Designing an antibody against a tetratricopeptide repeat protein

The target is a tetratricopeptide repeat-containing protein from Cytophagales, or possibly one domain of it. Its site is a helical surface that mixes charged and hydrophobic side chains.

Target sequence: MKNSLLENLIAFYEEDPDDPFNIYALALEYQKSDLGKAEVYFDTLLERHPDYLATYYNAGAFFAGLEKNEKAEIIYQKGIDLALNMKNTKTHQELLRAYRFFLDELED

Starting antibody Fv: VH: EVTLKESGPALVKPTQTLTLTCTFSGFSDSLSGANFGWIRQPPGKALEWLANIKYDGEKYYNPSLKNRLTISKDTSKNQVVLTMTNMDPVDTATYYCARIRVGAYSVWGQGTMVTVSS VL: DIQMTQSPSSLSASVGDRVTITCLASEDIIGYLAWYQQKPGKAPKLLIYAGPYLQSGVPSRFSGSGSGTDYTLTISSLQPEDFATYYCQQGYSNRVTFGGGTKVEIK

Modelled complex:
């Protein structure tokens, strides 16, 4: 019997629930079917693993899509600051572009 | 539409402390996530940065003035406050508050002229 | 701190002229460059941010270019309302600095 991707990700998560990669993978997969659960896992990443850089691009887009704009703006700014501090130029440029797109969509 | 307005005294005596308040209107629900700054301009001269306060509460000051400046944000009142101690006639300027986005001052107040004279 | 050297300090031009203003940063600011227009008695107005990006409501005759340490503001065809003082500003470091300004006057 072949397990679904979600079932496999849940199993990996249950083996190590404190690993930010496992939480992140669940957040991404739940975005497709259960926004409430996706939000819980993104919030868990932001609270418990604020230095897990991979979170910020997708979490920013996720909360912007929920029209939680103040939260999305904070998430983008935190990601940009973290990427700059880590000297991760590629992620810094990607986050800055996403943040500018987000601000343009707000039509300030 | 977001707008900003500076308020405070137009005249200050040397050695007194200046307190300026920047009040925001238009969108009240975003102040905790927003960045703000203060800039001044002496008559006929260039713009000079004073201080910034970021979304996370981090504060940054012009190093030539850092011992004289305090910036704070009160989200319950939609206000950003600047305090500058030991005023001198050379501090005569128009003082602006502004909102910061993407490293730029995207929205400015109209400015308030502060004259420092005996 | 990052020094911003803006040139020229002033220029004279006619309506319809192409105007360029340059801004040189003392170190790489990775595109965190803004341009402002200021008319007498008024607050500065943001024209260009993050290097080349045009602020909403700003006419397309304004453009920003450059990278690294060298940045340029161009007005492709000067209009009567464009006679003003222009400032550049870096927002890369936590200690913001402005250029000295460029006064654009009618010839």
């Amino acid at each position: 019997m072949k397990n679904s991707l979600l079932e496999n990700l849940i199993a990996f998560y249950e083996e190590d629930p404190d690993d930010p990669f496992n939480i992140y993978a669940l957040a991404l997969e739940y975005q497709k079917s259960d926004l409430g659960k996706a939000e819980v896992y993104f919030d868990t990443l932001l609270e418990r693993h604020p230095d897990y850089l991979a979170t910020y691009y997708n979490a920013g887009a996720f909360f912007a899509g929920l029209e939680k704009n103040e939260k999305a703006e904070i998430i983008y700014q935190k990601g940009i600051d973290l990427a700059l501090n880590m000297k991760n130029t590629k992620t810094h440029q990607e986050l800055l572009r996403a943040y500018r797109f987000f601000l343009d969509e707000l039509e300030d | 539409e977001v707008t900003l307005k500076e308020s405070g005294p137009a005249l200050v005596k040397p050695t007194q402390t200046l307190t300026l308040t920047c009040t925001f209107s238009g969108f009240s629900d975003s102040l905790s996530g927003a960045n703000f700054g203060w800039i001044r301009q002496p008559p006929g001269k260039a713009l000079e940065w004073l201080a910034n306060i970021k979304y996370d509460g981090e504060k940054y000051y012009n190093p030539s003035l850092k011992n004289r400046l305090t910036i704070s944000k009160d989200t319950s009142k939609n206000q950003v406050v600047l305090t500058m101690t030991n005023m001198d006639p050379v501090d005569t300027a128009t003082y602006y508050c502004a909102r910061i986005r993407v490293g730029a001052y995207s929205v400015w107040g109209q400015g308030t002229m502060v004259t420092v004279s005996s | 701190d990052i020094q911003m050297t803006q040139s020229p300090s002033s220029l004279s031009a006619s309506v319809g002229d192409r105007v360029t203003i340059t801004c040189l940063a003392s170190e790489d600011i990775i595109g965190y460059l803004a341009w402002y227009q200021q008319k007498p008695g008024k607050a500065p107005k943001l024209l260009i941010y993050a290097g080349p990006y045009l602020q909403s409501g700003v006419p397309s005759r304004f453009s920003g270019s450059g990278s690294g340490t060298d940045y340029t503001l161009t007005i492709s065809s000067l209009q009567p309302e464009d006679f003003a003082t222009y400032y550049c500003q870096q927002g890369y470091s936590n200690r913001v600095t402005f250029g000295g300004g460029t006064k654009v006057e009618i010839k």

Binder residues are marked VH or VL, and unmarked ones belong to the target. Numbering is sequential along each chain. Structures and outcomes alike are computed rather than measured, so read every binding effect as a prediction.

1. Problem: Isoleucine in place of VH Val102: keep or toss? Solution: Keep; predicted binding improves greatly. In CDR-H3, valine only grazes Leu96, Tyr99 and Leu103, whereas isoleucine settles against Leu96, Tyr99 and Arg100. Its extra carbon probably fills a hydrophobic gap.

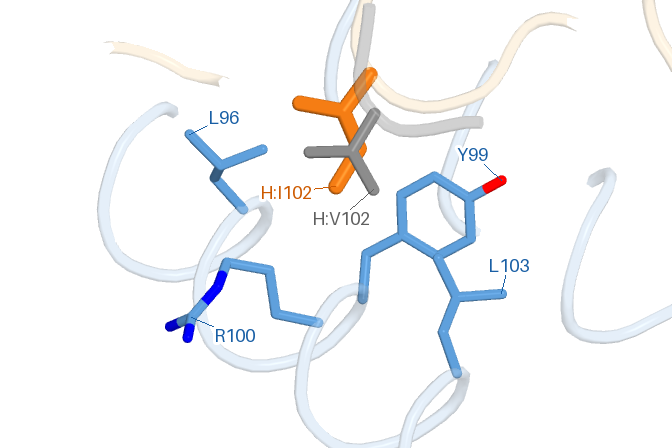
Isoleucine (orange) in place of VH Val102 (gray), with the target's Leu96, Tyr99, Arg100 and Leu103 in blue. These views use one predicted model apiece and draw its polar contacts as dashes; only those that persist from model to model count as bonds in the text.

2. Problem: Is phenylalanine in place of VH Leu31, with alanine in place of VH Gly33, favourable? Solution: Yes, predicted binding improves, and both carry forward. In CDR-H1, alanine retains the backbone hydrogen bond to Gln77 and adds packing against Glu73 and Ile74. Phenylalanine brushes Glu70, where leucine had no steady contact. Alanine's methyl group is a plausible contributor, but neither mutation is tested alone.

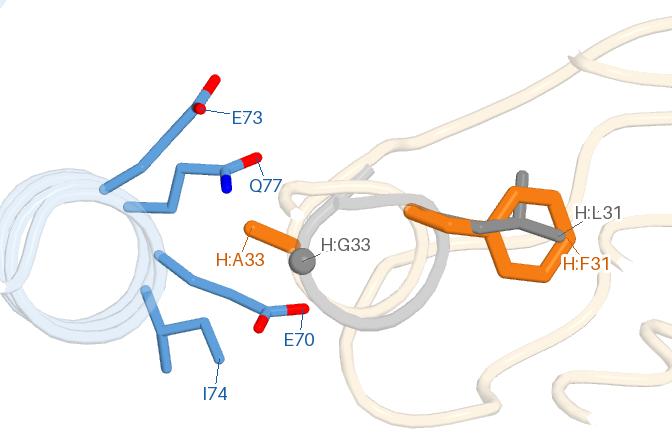
Phenylalanine and alanine in place of VH Leu31 and Gly33, with Glu70, Glu73, Ile74 and Gln77.

3. Problem: Does binding rise with isoleucine in place of VH Tyr55 and leucine in place of VH Ile102? Solution: No, it is predicted to fall steeply. The CDR-H2 tyrosine lies against Ile74, Gln77 and Lys78, hydrogen bonding to Asp81 and the Lys78 backbone; isoleucine keeps only Ile74. Leucine holds Tyr99 but loses Leu96 and Arg100, and VH Ala33 loses Glu73. Either mutation could be responsible.

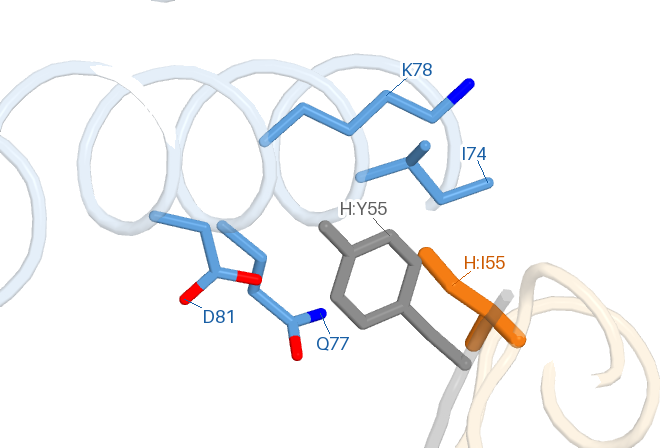
Isoleucine in place of VH Tyr55, with Ile74, Gln77, Lys78 and Asp81.

4. Problem: How would binding shift with phenylalanine in place of VH Tyr105 and glutamine in place of VL Tyr53? Solution: It is expected to stay about level, and neither is adopted. Neither ring at VH 105 steadily engages the target, while glutamine in CDR-L2 rests against Arg100 as tyrosine does.

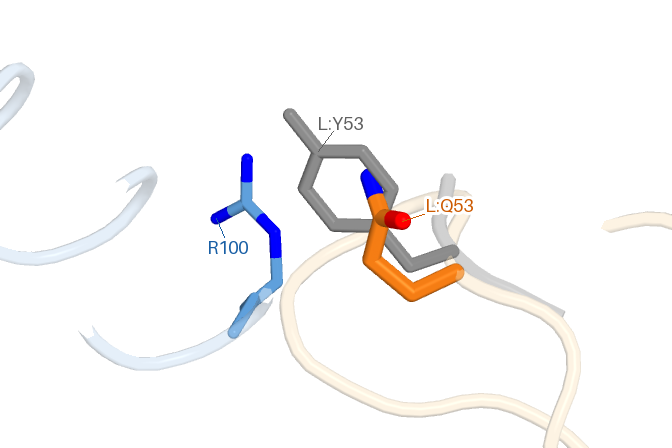
Glutamine in place of VL Tyr53, with Arg100.

5. Problem: With serine in place of both VH Asp29 and VH Asn35, does binding go down? Solution: No, predicted binding holds about steady, and the best design so far stands. VH 29 skims Glu70 either way. VH 35 loses its hydrogen bond to Gln77, but VH Tyr55 gains one to that residue's backbone, perhaps compensating.

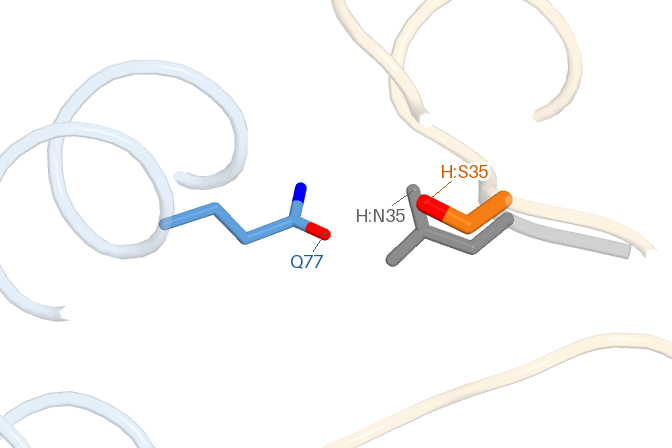
Serine in place of VH Asn35, with Gln77.

6. Problem: Valine in place of VL Ile30 and glutamine in place of VL Tyr53: keep or toss? Solution: Either; modelled binding is essentially unaffected, and neither carries forward. Valine gives up only a glancing contact with Leu84 and still brushes His92. Glutamine again leans on Arg100.

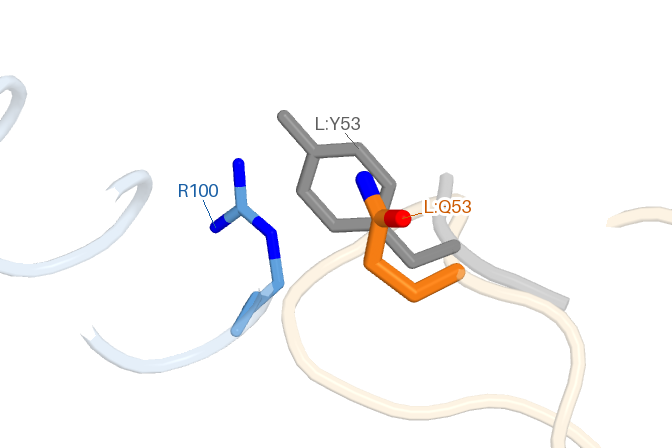
Glutamine in place of VL Tyr53, beside Arg100.

7. Problem: Is serine in place of VH Asp29 favourable by itself? Solution: It is predicted to be neutral, so aspartate stays. Both residues merely graze Glu70, which may be why removing the negative charge matters little.

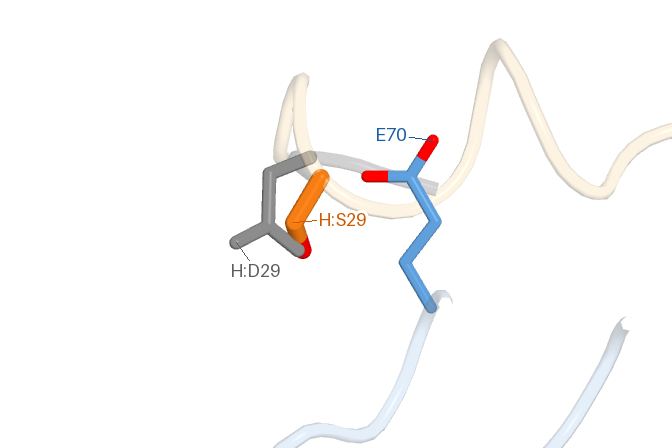
Serine in place of VH Asp29, with Glu70.

8. Problem: Does binding rise with phenylalanine in place of VL Tyr49 and asparagine in place of VL Ser56? Solution: No, computed binding falls. The framework tyrosine presses against Arg100 and hydrogen bonds to it; phenylalanine hardly reaches it. VL 56 skims Glu107 either way, so the missing hydroxyl is the likelier cause, though it is not isolated.

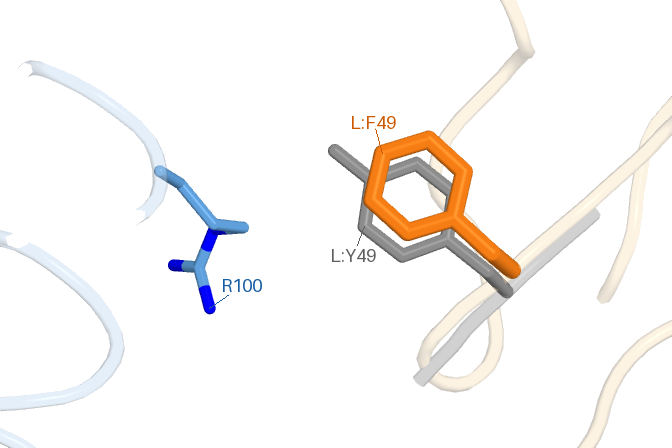
Phenylalanine in place of VL Tyr49, with Arg100.

9. Problem: How would binding shift with leucine in place of VH Lys54 and valine in place of VL Tyr53? Solution: It is expected to weaken greatly. Lysine forms a salt bridge with Asp81, whereas leucine finds no lasting contact. Valine still meets Arg100. That points toward the lost charge pair, without clearing valine.

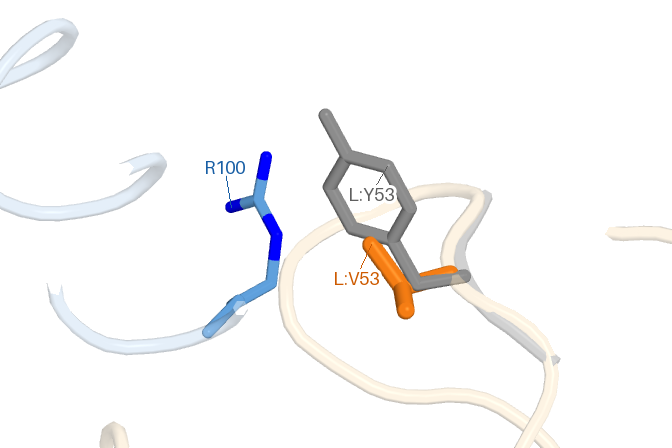
Valine in place of VL Tyr53, with Arg100.

10. Problem: With glycine in place of VH Ser32, does binding go down? Solution: No, it stays about level in the prediction, and serine remains. Serine's side-chain and backbone hydrogen bonds to Glu70 give way to faint contacts with Glu70 and Ile74. Those bonds apparently add little overall.

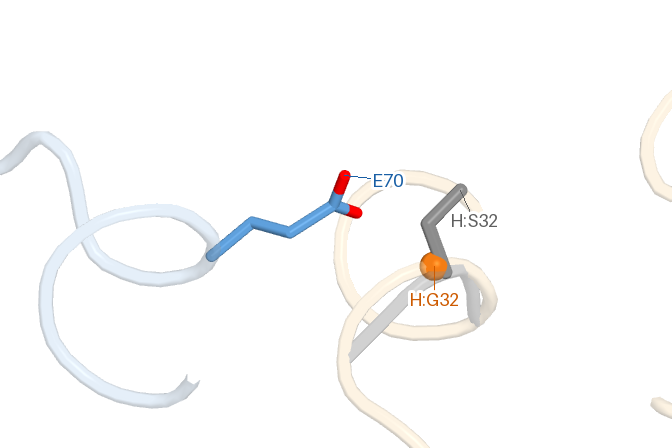
Glycine in place of VH Ser32, with Glu70.

11. Problem: Asparagine in place of VH Ala33: keep or toss? Solution: Toss; predicted binding worsens sharply. Asparagine keeps Ile74 and gains a hydrogen bond to Glu70, but loses the Glu73 packing and the backbone bond to Gln77. Hydrogen bonds from VH Ser32 to Glu70 and VH Tyr55 to Lys78 also disappear, suggesting that the larger side chain displaces its neighbours.

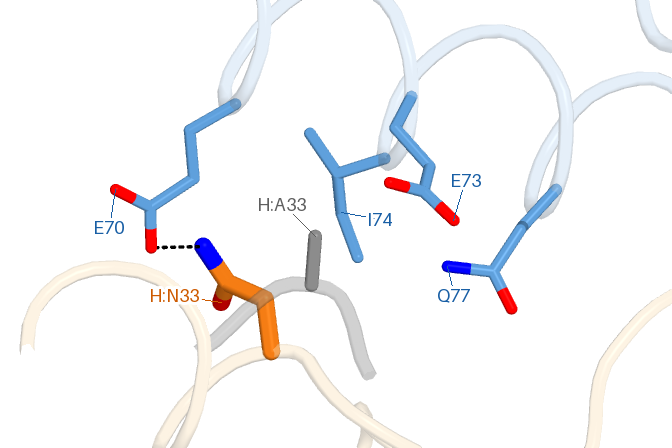
Asparagine in place of VH Ala33, with Glu70, Glu73, Ile74 and Gln77.

12. Problem: Is tryptophan in place of VL Tyr32 favourable? Solution: No, it is predicted to be strongly unfavourable. The CDR-L1 tyrosine sits against His92 and hydrogen bonds to it. Tryptophan spreads across Ile80, His92 and Leu96 but loses that bond. The polar link may outweigh broader packing, or the bigger ring may fit awkwardly.

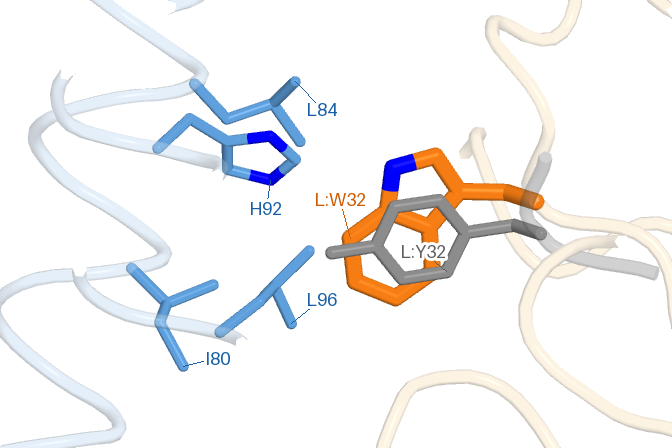
Tryptophan in place of VL Tyr32, with Ile80, Leu84, His92 and Leu96.

13. Problem: Does binding rise with histidine in place of VH Arg99 and glutamine in place of VL Tyr53? Solution: No, modelled binding falls. Histidine loses arginine's salt bridge to Glu73 and makes no steady contact. Glutamine now only brushes Arg100, and VH Ile102 loses Leu96. Since glutamine is tolerated in steps 4 and 6, losing arginine is the likelier cause.

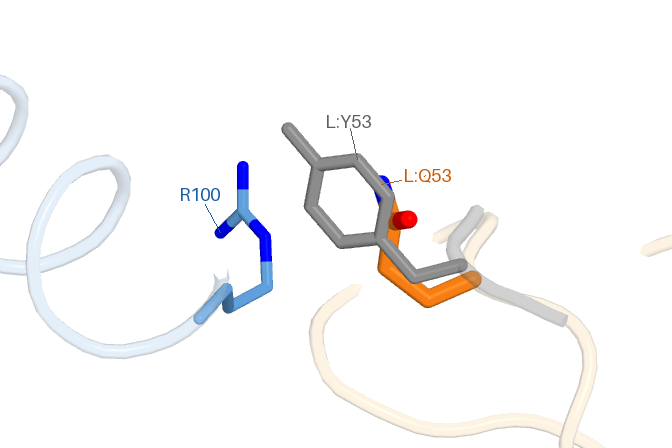
Glutamine in place of VL Tyr53, shown with Arg100.

14. Problem: How would binding shift with lysine in place of VH Ser32 and aspartate in place of VH Ser106? Solution: It is expected to strengthen, and both join the best design so far. Lysine lies against Glu70, replacing serine's hydrogen bonds, while VH 106 has no steady contact before or after. A positive charge may suit this acidic patch, but no salt bridge appears, and the contacts leave the gain unexplained.

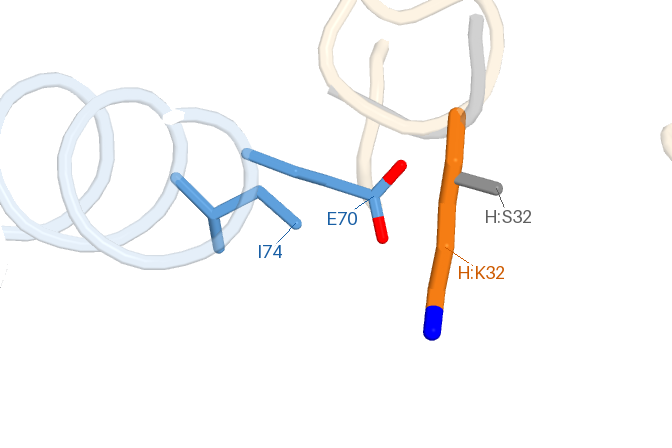
Lysine in place of VH Ser32, with Glu70 and Ile74.

15. Problem: With lysine in place of VH Ala33, does binding go down? Solution: Yes, predicted binding drops steeply. Lysine preserves alanine's contacts, reaches Glu70 and even forms a salt bridge with Glu73. However, VH Lys32 loses Glu70, and VH Asp29 ends up near that like charge. Crowding and repulsion plausibly outweigh the new bridge.

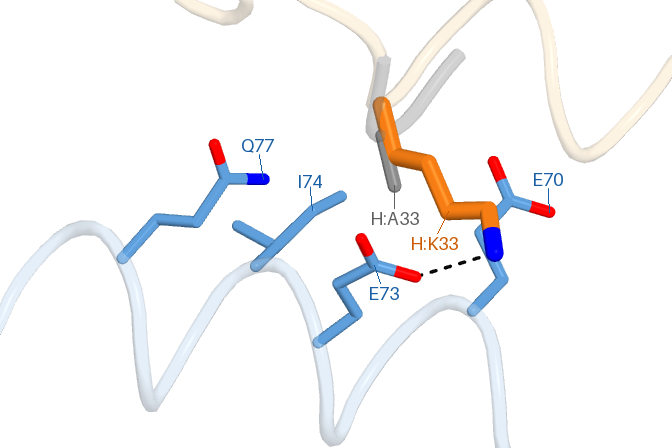
Lysine in place of VH Ala33, with Glu70, Glu73, Ile74 and Gln77.

The best design overall comes from step 14 and carries Phe31, Lys32, Ala33, Ile102 and Asp106, all in VH. Its interface is confidently modelled, and it is predicted to bind far better than the start.

Final sequences: VH: EVTLKESGPALVKPTQTLTLTCTFSGFSDSFKAANFGWIRQPPGKALEWLANIKYDGEKYYNPSLKNRLTISKDTSKNQVVLTMTNMDPVDTATYYCARIRIGAYDVWGQGTMVTVSS VL: DIQMTQSPSSLSASVGDRVTITCLASEDIIGYLAWYQQKPGKAPKLLIYAGPYLQSGVPSRFSGSGSGTDYTLTISSLQPEDFATYYCQQGYSNRVTFGGGTKVEIK

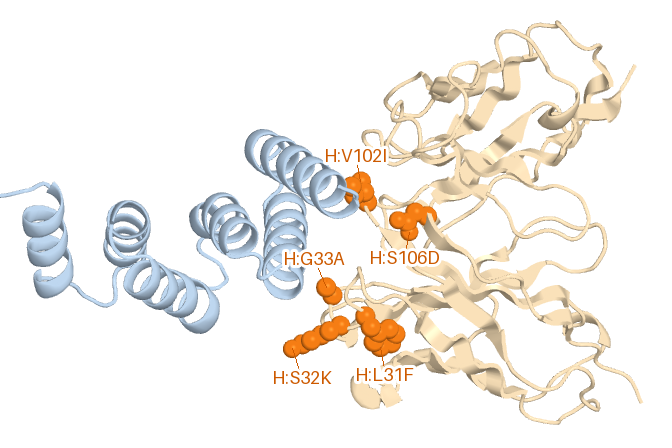
The final complex, with the target pale blue, the binder pale orange and the mutated side chains as orange spheres.

The predictions favour close-fitting nonpolar side chains: isoleucine at VH 102 against Leu96, Tyr99 and Arg100, and small alanine at VH 33 against Glu73 and Ile74. They favour tyrosines where hydrogen bonding can accompany packing: VH 55 at Lys78 and Asp81, VL 32 at His92, and probably VL 49 near Arg100. Positive side chains appear to suit the acidic residues, with VH Lys54 at Asp81, VH Arg101 at Glu73 and VH Lys32 beside Glu70; VH Arg99 also seems worth retaining. VH 29 and VH 32 tolerate change, and VL 53 can accept glutamine.

The predictions argue against enlarging VH Ala33, putting tryptophan at VL 32, or stripping away those salt bridges and tyrosine hydroxyls. Added contacts alone do not ensure better predicted binding, so check what a mutation displaces as well as what it gains.